# Designing a nanobody against a DUF4340 domain, one mutation at a time

How does a small protein hold a surface that is greasy in the middle and charged at the rim? That is the problem posed by this target, a DUF4340 domain-containing protein from Burkholderiales (the sequence may be one domain of it). The binder is a nanobody, which must fill the greasy part with matching side chains while satisfying the polar groups around it. Every structure and every effect on binding here is computed, and none has been tested in the lab.

Target sequence: MTDNGSVVLLNDDGTWRYISNESDKGNTPIAINKGLFQKADNQTFQVKSGRNKSAVWLDPRKWIFQKPDTGTSPAEYRFQLKTGDLYGMLITEQIEVELERLPQLAFEMLRRTAPNARVVSQEYRVVNDYKIVKMRIDATVQGINLSYIGYYTSDKSGSTQFLIYTASNLVDKITPDIDEFLNGLTRQK

Starting nanobody: QVQLQESGGGLVQPGGSLTLSCAASGYTLNILVMGWFRQAPGKENEGVAAIFRKSGTATYADSVKGRFTISRDNAKDTVYLRMNSLKPEDTAIYYCASMSPDNPPNLKWKYWGQGTQVTVSS

Co-folded model of the target and the binder:
């Protein structure tokens, strides 16, 4: 991963960079979910990005977090639910990407390791007063059916992907844990 | 690091049953999924069954559905494959493997056991 915040063009060499252009627009309008989405009161511990102004509130009784080893992952932080098969990541870059394009970048990265990945749904939300795109991707990764569900947002401090992955057939059962976790996404100050 | 040790292989007649075990040791919080693979002589390695460590959610290859059951005992960090109604085509070396959550989104079957032989023959 040429991993440090620049996206400039699509590559043949197993890396990706986006070209800013209109060719990546989807054909289907992204729906707006006008619901109220906010941090839960039990999420009392904040993990701050060191790369941009994103932060994540967590319930420390439910979640652990770790930094990946330097250079081994695009994620700045990884997360794990203590009592279930729900795993998360916070991916932060210092370059701003148009909100509509950030989910496409994330999808193309996943397709490089899971060519059968498909977008299941997308919608706009306002989460803790910040506009985001929610996207679900289903993929078979190394023979395992996984779902990636995340919030994608961008501002002057950079771009942020905050997402979970889990078994596709668990998603409906653990949607409250997914929603609570993702709704912890905030900004510093 | 995670170490995996299989046991329970052997010789069995067609229609018989065996249970394989895979004990995990080391840093077992670094396990997302445990799985069984098999390789018959002259064949490619194929997935047989997999189980998510904490939820127990299982998946199976079509060729073994209804005959094989994967389960786990998290107190022992052990996964089992109960194989019923065994057929000669189930003859293979069976390998235990674990999928690590270390490098999201680039997940891989990172750790492998040495394998245990299952032979189904009259």
């Amino acid at each position: 991963m040429t991993d440090n915040g620049s996206v400039v063009l699509l590559n043949d060499d197993g890396t990706w960079r986006y070209i800013s252009n209109e060719s990546d627009k989807g054909n289907t309008p992204i729906a707006i979910n006008k619901g109220l989405f906010q941090k839960a009161d039990n999420q009392t511990f904040q993990v701050k990005s060191g790369r941009n102004k994103s932060a994540v509130w967590l319930d420390p009784r439910k979640w652990i977090f770790q930094k990946p080893d330097t250079g081994t992952s695009p994620a700045e932080y990884r997360f794990q639910l203590k009592t279930g098969d729900l795993y998360g990541m916070l991916i932060t870059e210092q370059i701003e990407v148009e909100l509509e394009r950030l989910p496409q970048l994330a999808f193309e990265m996943l397709r490089r390791t899971a060519p059968n990945a498909r977008v299941v749904s997308q919608e706009y939300r306002v989460v803790n007063d910040y506009k985001i795109v929610k996207m679900r991707i289903d993929a078979t990764v190394q023979g395992i059916n996984l779902s990636y569900i995340g919030y994608y947002t961008s501002d002057k401090s950079g771009s942020t992907q905050f997402l979970i992955y889990t078994a596709s057939n668990l998603v409906d059962k653990i949607t409250p844990d997914i929603d609570e976790f993702l709704n912890g996404l905030t900004r510093q100050k | 690091q995670v170490q995996l040790q299989e046991s329970g292989g052997g010789l069995v007649q067609p229609g018989g049953s065996l249970t394989l075990s895979c004990a995990a040791s080391g840093y077992t919080l670094n396990i997302l999924v445990m799985g069984w693979f098999r390789q018959a002589p002259g064949k490619e390695n194929e997935g047989v069954a997999a189980i998510f460590r904490k939820s127990g959610t299982a998946t199976y290859a079509d060729s073994v559905k209804g005959r094989f059951t994967i389960s786990r005992d998290n107190a022992k960090d052990t996964v089992y494959l109960r194989m019923n109604s065994l057929k000669p085509e189930d003859t293979a070396i069976y390998y235990c493997a674990s999928m690590s959550p270390d490098n999201p989104p680039n997940l891989k079957w990172k750790y492998w056991g040495q394998g245990t032989q299952v032979t189904v023959s009259s």

Numbering runs sequentially along each chain, so nanobody positions don't follow an antibody numbering scheme. On the target, strand residues such as Ile144, Leu146, Met89 and Tyr165 supply the apolar surface, and Arg78, Asp85 and Gln142 supply polar and charged groups. In the starting model, the nanobody's Phe52 (CDR2) and Trp109 (CDR3) cover apolar target residues, Lys54 and Ser55 (CDR2) bond near Asp85, and Asp102 (CDR3) forms a salt bridge with the target's Arg78. Each round below is compared with the running best.

## 1. Glycine 56 to asparagine, with tryptophan 109 to valine

What happens when CDR2 gains a polar side chain at 56 while CDR3 trades its tryptophan at 109 for valine? The pair is predicted to destabilize the complex severely, and the starting design remains the running best. Gly56 only grazes the target's Asp85, whereas Trp109 packs on Gln142 and Ile144 and its side chain bonds to the backbone of Gln142. The double mutant has no reliable modeled placement. Valine is smaller and cannot hydrogen-bond through its side chain, which may contribute, but the two mutations are not separated.

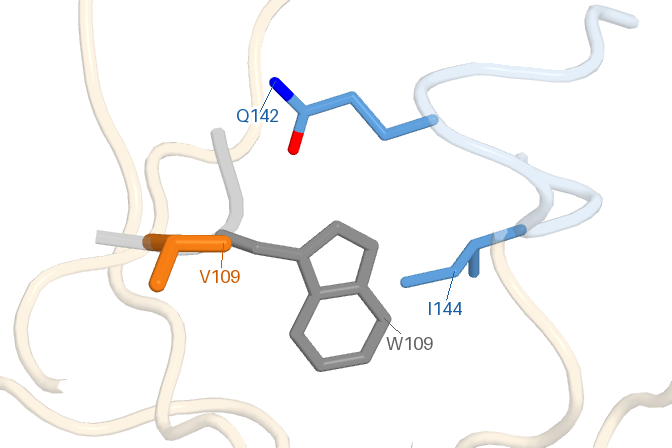
Tryptophan 109 to valine, with the target's Gln142 and Ile144; old side chain gray, new one orange, target residues blue. Each close-up shows one of several predicted models, with close polar atoms joined by dashes; the text counts only contacts that most of the models share.

## 2. Glycine 56 to serine

What does a small hydroxyl do at position 56? Predicted binding is stronger, and serine 56 is carried forward. The new side chain makes no lasting contact of its own. Elsewhere in the model, Leu32 now reaches the target's Tyr165 and Asn103 bonds to its Thr72, while the backbone bond from Pro101 to Tyr165 disappears. Serine usually leaves a loop less flexible than glycine does, which may help, though the contacts don't prove it.

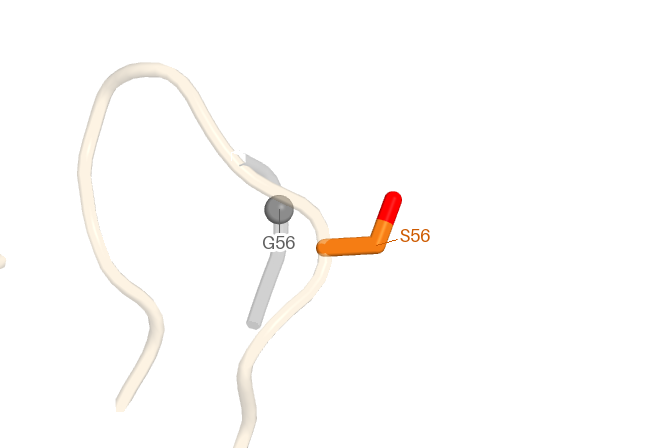
Glycine 56 to serine; no target residue is close enough to be drawn.

## 3. Phenylalanine 52 to tyrosine

Can the CDR2 aromatic at 52 take on a hydroxyl? This mutation is predicted to destabilize the complex by a wide margin, so phenylalanine stays. Phe52 sits against the target's Asp85, Ile144, Leu146 and Ala167, and with tyrosine the model finds no dependable arrangement. A likely reason is that the added polar group is poorly matched to a mostly apolar patch.

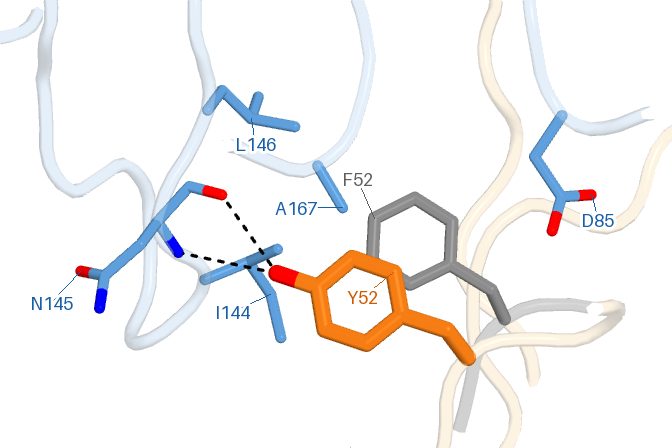
Phenylalanine 52 to tyrosine, with the target's Asp85, Ile144, Asn145, Leu146 and Ala167.

## 4. Proline 101 to serine

What if the CDR3 proline at 101 becomes a small polar residue? Predicted binding is weaker, and proline is kept. Pro101 rests on the target's Tyr87. Ser101 gives up that packing, and its backbone bonds to Arg78 instead, while the backbone of Trp109 gains a bond to Gln142. The lost apolar contact with Tyr87 probably costs more than these bonds return.

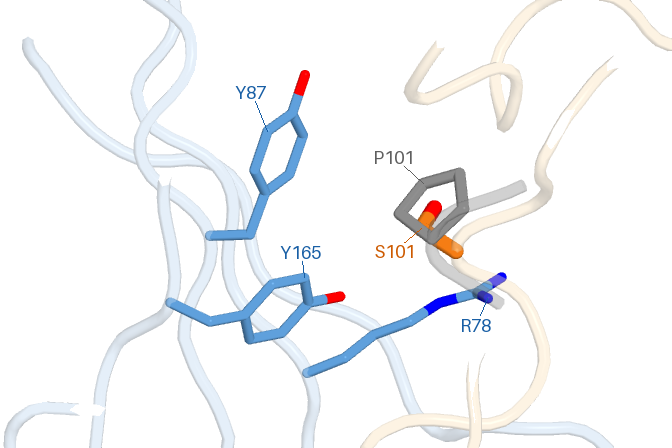
Proline 101 to serine, with the target's Arg78, Tyr87 and Tyr165.

## 5. Isoleucine 31 to methionine

Does a more flexible apolar side chain suit position 31 in CDR1? Predicted binding is greatly reduced, and isoleucine remains. Ile31 makes only marginal contact with the target's Tyr87, and Met31 makes none that lasts. In CDR3, Asn103 loses Thr72 and the backbone of Pro104 loses Ser73, while the backbones of Pro101 and Pro105 gain bonds to Tyr165 and Thr113. These shifts don't explain so large an effect.

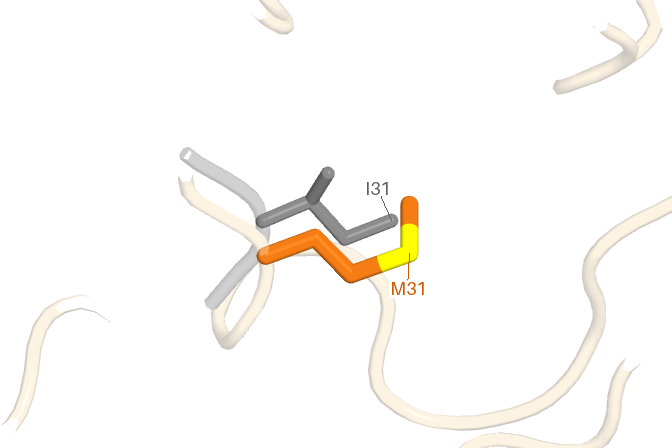
Isoleucine 31 to methionine; no target residue is close enough to be drawn.

## 6. Threonine 57 to glycine

How much does the side chain at 57 in CDR2 matter? Removing it is predicted to destabilize the complex strongly, so threonine stays. Thr57 lightly touches the target's Ala167, Asn169 and Leu170. Glycine has no side chain to reach them, which is the simplest explanation, although Lys54 also loses its packing on Asp85 and Asn103 its contacts with Thr72.

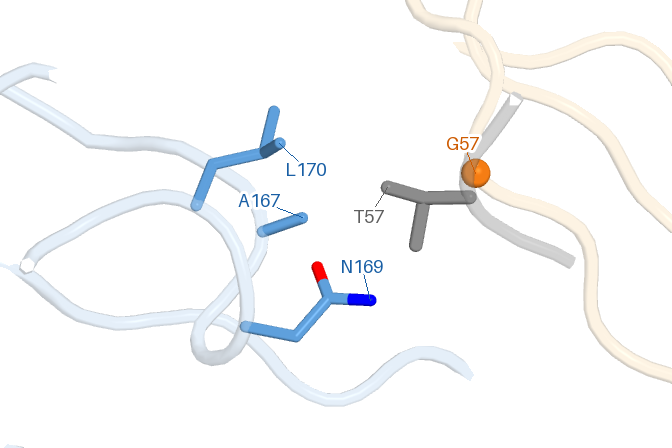
Threonine 57 to glycine, with the target's Ala167, Asn169 and Leu170.

## 7. Phenylalanine 52 to arginine, with lysine 108 to asparagine

What if position 52 carries a positive charge while CDR3 loses one at 108? Predicted binding is far weaker, and neither mutation is kept. Phe52 covers Ile144, Leu146 and Ala167 on the target; Lys108 only skims Gln142. The altered pair gives no trustworthy pose. Placing a charge against apolar residues is a plausible cause, but the share due to asparagine 108 is unknown.

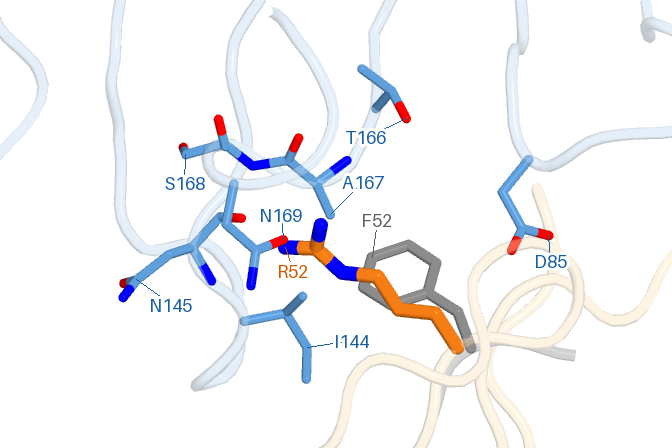
Phenylalanine 52 to arginine, laid onto the earlier design's pose, with the target's Asp85, Ile144, Asn145, Thr166, Ala167, Ser168 and Asn169.

## 8. Tyrosine 27 to lysine

Can lysine stand in for the tyrosine at 27 in CDR1? Predicted binding is reduced, and tyrosine stays. Tyr27 hydrogen-bonds to the target's Gln66, at the edge of the site. Lysine could in principle form such a bond too, but in the model it holds no stable contact, so the loss of this bond is the likeliest cause.

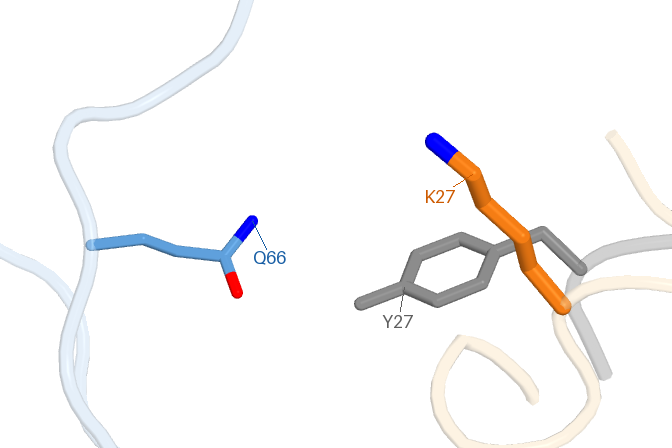
Tyrosine 27 to lysine, with the target's Gln66.

## 9. Phenylalanine 52 to asparagine, with aspartate 102 to methionine

What follows when position 52 turns polar and position 102 turns apolar? Together these mutations are predicted to destabilize the complex severely, and the running best is unchanged. Phe52 loses its place on the apolar patch, and Asp102 its salt bridge with the target's Arg78; no credible pose replaces them. Both swaps mismatch polarity with their surroundings, but this round can't divide the blame.

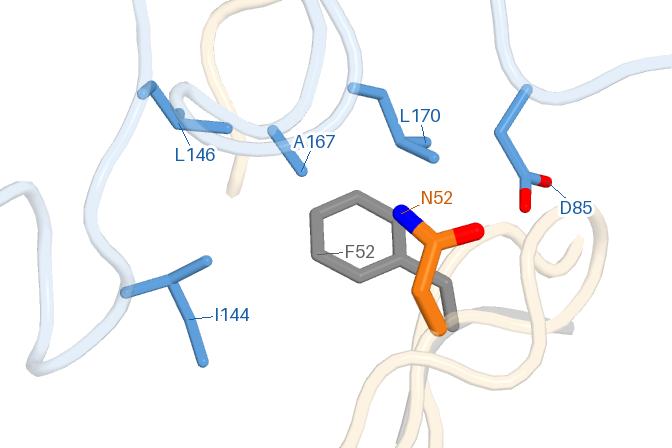
Phenylalanine 52 to asparagine, laid onto the earlier design's pose, with the target's Asp85, Ile144, Leu146, Ala167 and Leu170.

## 10. Proline 104 to phenylalanine

Would a large aromatic fit at 104, deep in CDR3's contact area? Predicted binding is weaker, so proline remains. Pro104 packs on Arg78, Met89 and Tyr165, and its backbone bonds to Ser73. Phe104 covers more apolar surface, adding Ile91, Tyr148 and Leu163, but loses the Ser73 bond. Met99 also leaves Ile144, and Asn103 leaves Thr72. The bulkier ring may gain its contacts at its neighbors' expense.

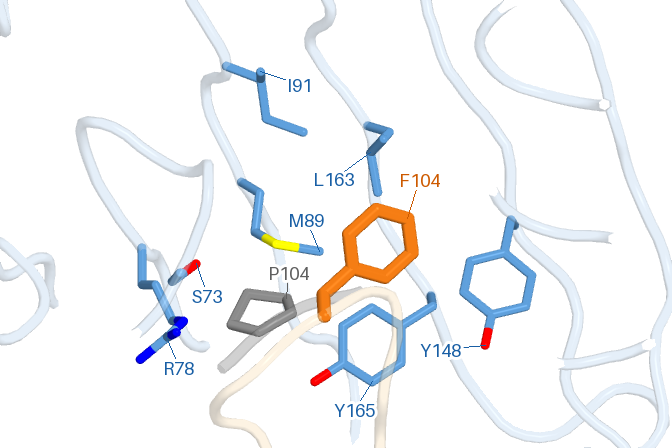
Proline 104 to phenylalanine, with the target's Ser73, Arg78, Met89, Ile91, Tyr148, Leu163 and Tyr165.

## 11. Threonine 57 to valine

What if threonine 57 swaps its hydroxyl for a methyl group? Predicted binding is improved, and valine 57 joins serine 56 in the running best. The light touch on Ala167, Asn169 and Leu170 becomes firm packing, fitting for an apolar side chain beside alanine and leucine. This comes even though the model loses the salt bridge between Asp102 and the target's Arg78, as well as the bond from Asn103 to Thr72.

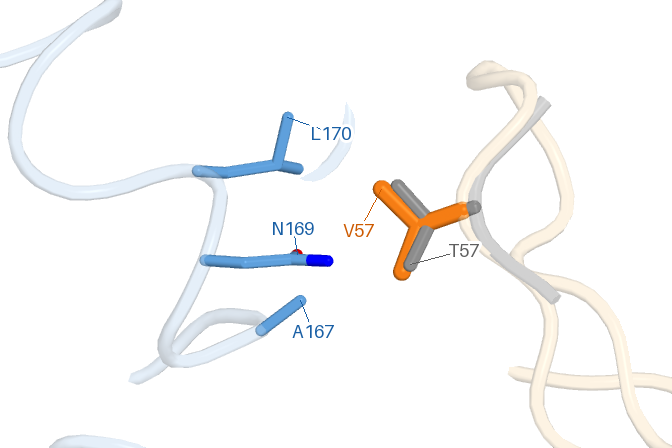
Threonine 57 to valine, with the target's Ala167, Asn169 and Leu170.

## 12. Proline 105 to tyrosine

Can CDR3 reach the target's helices through a tyrosine at 105? It can in the model, yet predicted binding is essentially unchanged, and the mutation is not carried forward. Pro105 packs on Pro74 and Met89. Tyr105 instead packs on Ala106, Met109, Leu110 and Gln161, bonds to Gln161, and makes a backbone bond to Thr113. The contacts given up at Pro74 and Met89 may offset the new ones.

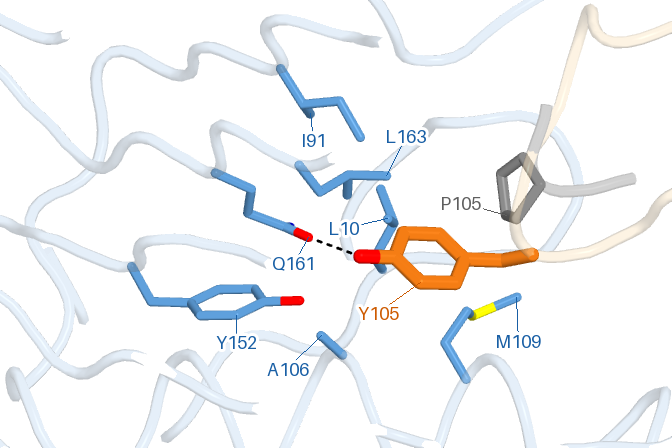
Proline 105 to tyrosine, with the target's Leu10, Ile91, Ala106, Met109, Tyr152, Gln161 and Leu163.

## 13. Serine 56 to glycine

With valine now at 57, does position 56 still favor serine over glycine? Going back to glycine is predicted to destabilize the complex, so serine stays. Neither residue holds a lasting contact with the target. Leu32 loses Tyr165 and Val57 loses Ala167, while Asp102 regains its salt bridge with Arg78. Glycine's extra flexibility may loosen the loop, an idea that also fits round 2.

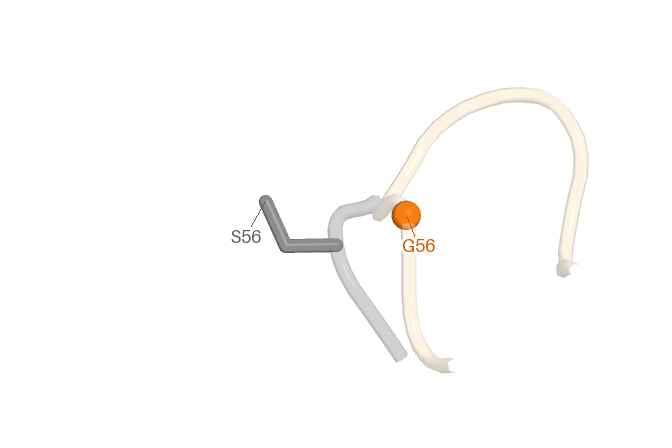
Serine 56 to glycine; no target residue is close enough to be drawn.

## 14. Arginine 53 to glutamate, with tryptophan 109 to phenylalanine

What if CDR2 reverses its charge at 53 while CDR3 keeps an aromatic, but a smaller one, at 109? Predicted binding is much weaker, and both original residues stay. Arg53 grazes Gln80 and Asp85; Glu53 still touches Asp85, where like charges should repel. Phe109 packs on Gln142 and Ile144 but lacks tryptophan's side-chain bond to the backbone of Gln142. The two effects cannot be told apart.

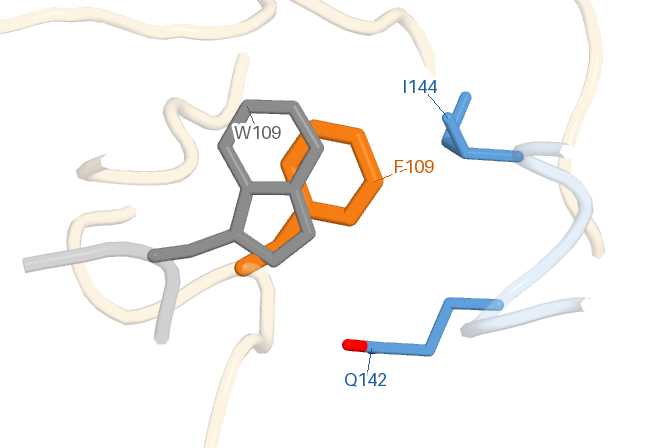
Tryptophan 109 to phenylalanine, with the target's Gln142 and Ile144.

## 15. Leucine 32 to phenylalanine

Is there room for an aromatic ring at position 32 in CDR1? Predicted binding is reduced, and leucine remains. Phe32 keeps Tyr87 and Tyr165 and adds Leu146. Meanwhile Tyr27 loses its bond to Gln66, the backbone of Leu29 loses Gln80, and Val57 loses Ala167. The larger ring may be disturbing its neighbors.

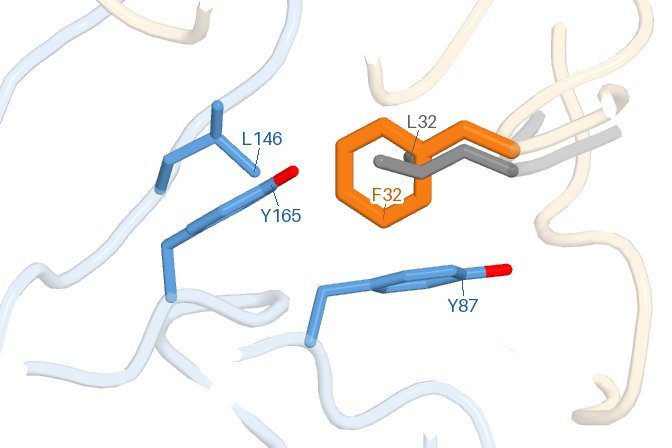
Leucine 32 to phenylalanine, with the target's Tyr87, Leu146 and Tyr165.

## 16. Leucine 32 to methionine, with proline 105 to tyrosine

How does tyrosine 105 fare alongside a slim, flexible methionine at 32? This pair is predicted to stabilize the complex, and both mutations enter the running best. Met32 keeps leucine's contacts with Tyr87 and Tyr165, while Tyr105 packs on Ala106, Met109 and Leu110 and bonds to Gln161. The salt bridge between Asp102 and Arg78 also returns. Since tyrosine 105 alone changed little in round 12, methionine probably matters, by itself or in combination.

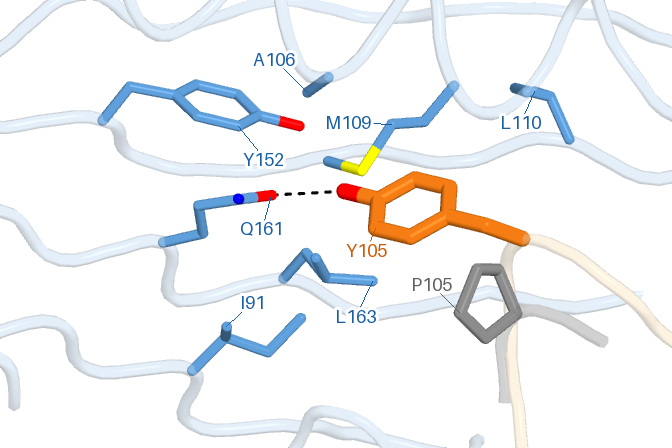
Proline 105 to tyrosine, with the target's Ile91, Ala106, Met109, Leu110, Tyr152, Gln161 and Leu163.

## 17. Proline 104 to tyrosine, with lysine 108 to arginine

Does position 104 accept an aromatic in this new setting, with arginine at 108? Predicted binding is about the same, so the pair is not carried forward. Tyr104 trades Pro74 for Ile91, keeps Met89, Tyr148, Leu163 and Tyr165, and retains the backbone bond to Tyr148. Arg108 preserves lysine's charge and its faint contact with Gln142. The largely conserved contacts fit the small effect, though Asp102 loses its salt bridge with Arg78.

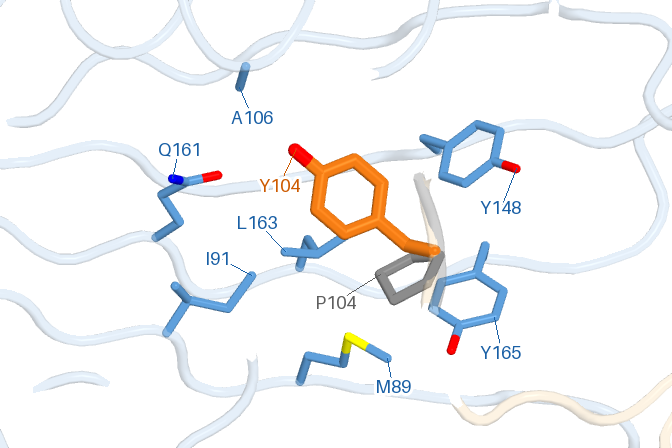
Proline 104 to tyrosine, with the target's Met89, Ile91, Ala106, Tyr148, Gln161, Leu163 and Tyr165.

## 18. Proline 101 to tyrosine, with tryptophan 109 to threonine

What if CDR3 gains an aromatic at 101 and gives one up at 109? Predicted binding is weaker, and the running best stands. Tyr101 spreads over Arg78, Gln80, Tyr87, Met89 and Tyr165 and bonds to Gln80. Thr109 still bonds to Gln142 but no longer packs on Ile144. Losing tryptophan's apolar bulk may outweigh the gains at 101, though the pair leaves this unsettled.

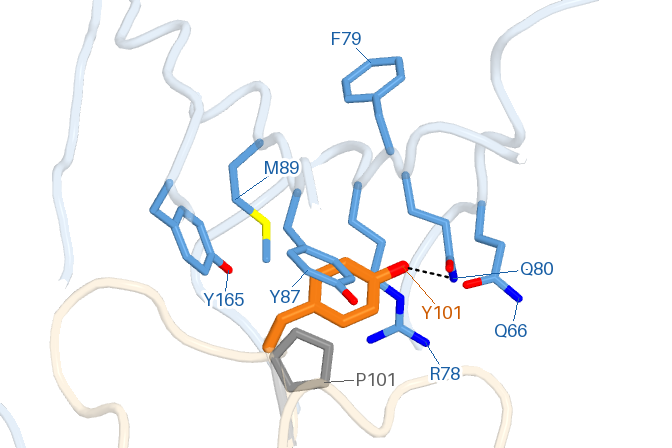
Proline 101 to tyrosine, with the target's Arg78, Phe79, Gln80, Tyr87, Met89 and Tyr165, plus Gln66.

## The final design

The best design overall is the one from round 16, carrying methionine 32, serine 56, valine 57 and tyrosine 105. Its predicted binding is far stronger than that of the starting nanobody.

Final nanobody: QVQLQESGGGLVQPGGSLTLSCAASGYTLNIMVMGWFRQAPGKENEGVAAIFRKSSVATYADSVKGRFTISRDNAKDTVYLRMNSLKPEDTAIYYCASMSPDNPYNLKWKYWGQGTQVTVSS

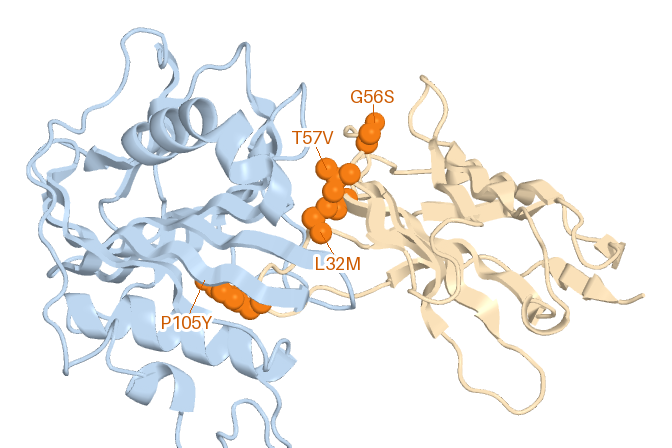
The whole final complex, with the target pale blue, the binder pale orange, and the side chains that differ from the start shown as orange spheres.

## What this target wants from a binder

The predictions favor an apolar core on the nanobody. Position 52 wants phenylalanine: tyrosine alone is strongly disfavored, and arginine and asparagine did badly in pairs. Position 57 wants a compact apolar side chain, with valine ahead of threonine and glycine far behind. Position 109 appears to want tryptophan, although valine, phenylalanine and threonine were each tried only alongside another mutation.

In CDR1, position 32 suits a slim apolar residue better than a phenylalanine ring, with methionine supported only in company with tyrosine 105. Isoleucine is preferred to methionine at 31, for reasons the contacts don't reveal, and tyrosine at 27 keeps a useful bond to Gln66.

In CDR3, proline is favored over serine at 101. Position 104 does well with proline, and a bulkier ring there brought no predicted gain. Position 105 tolerates proline or tyrosine. Aspartate at 102 is a sensible partner for Arg78, but its salt bridge comes and goes among the better models, and its replacement was never tested alone.

Around the rim, serine at 56 beats glycine in two settings, and Lys54 and Ser55, never varied, keep their bonds near Asp85. What to avoid is polarity or charge against the Ile144 and Leu146 patch and, more tentatively, negative charge beside Asp85. New contacts alone are a poor guide: several mutations gained them without any predicted improvement.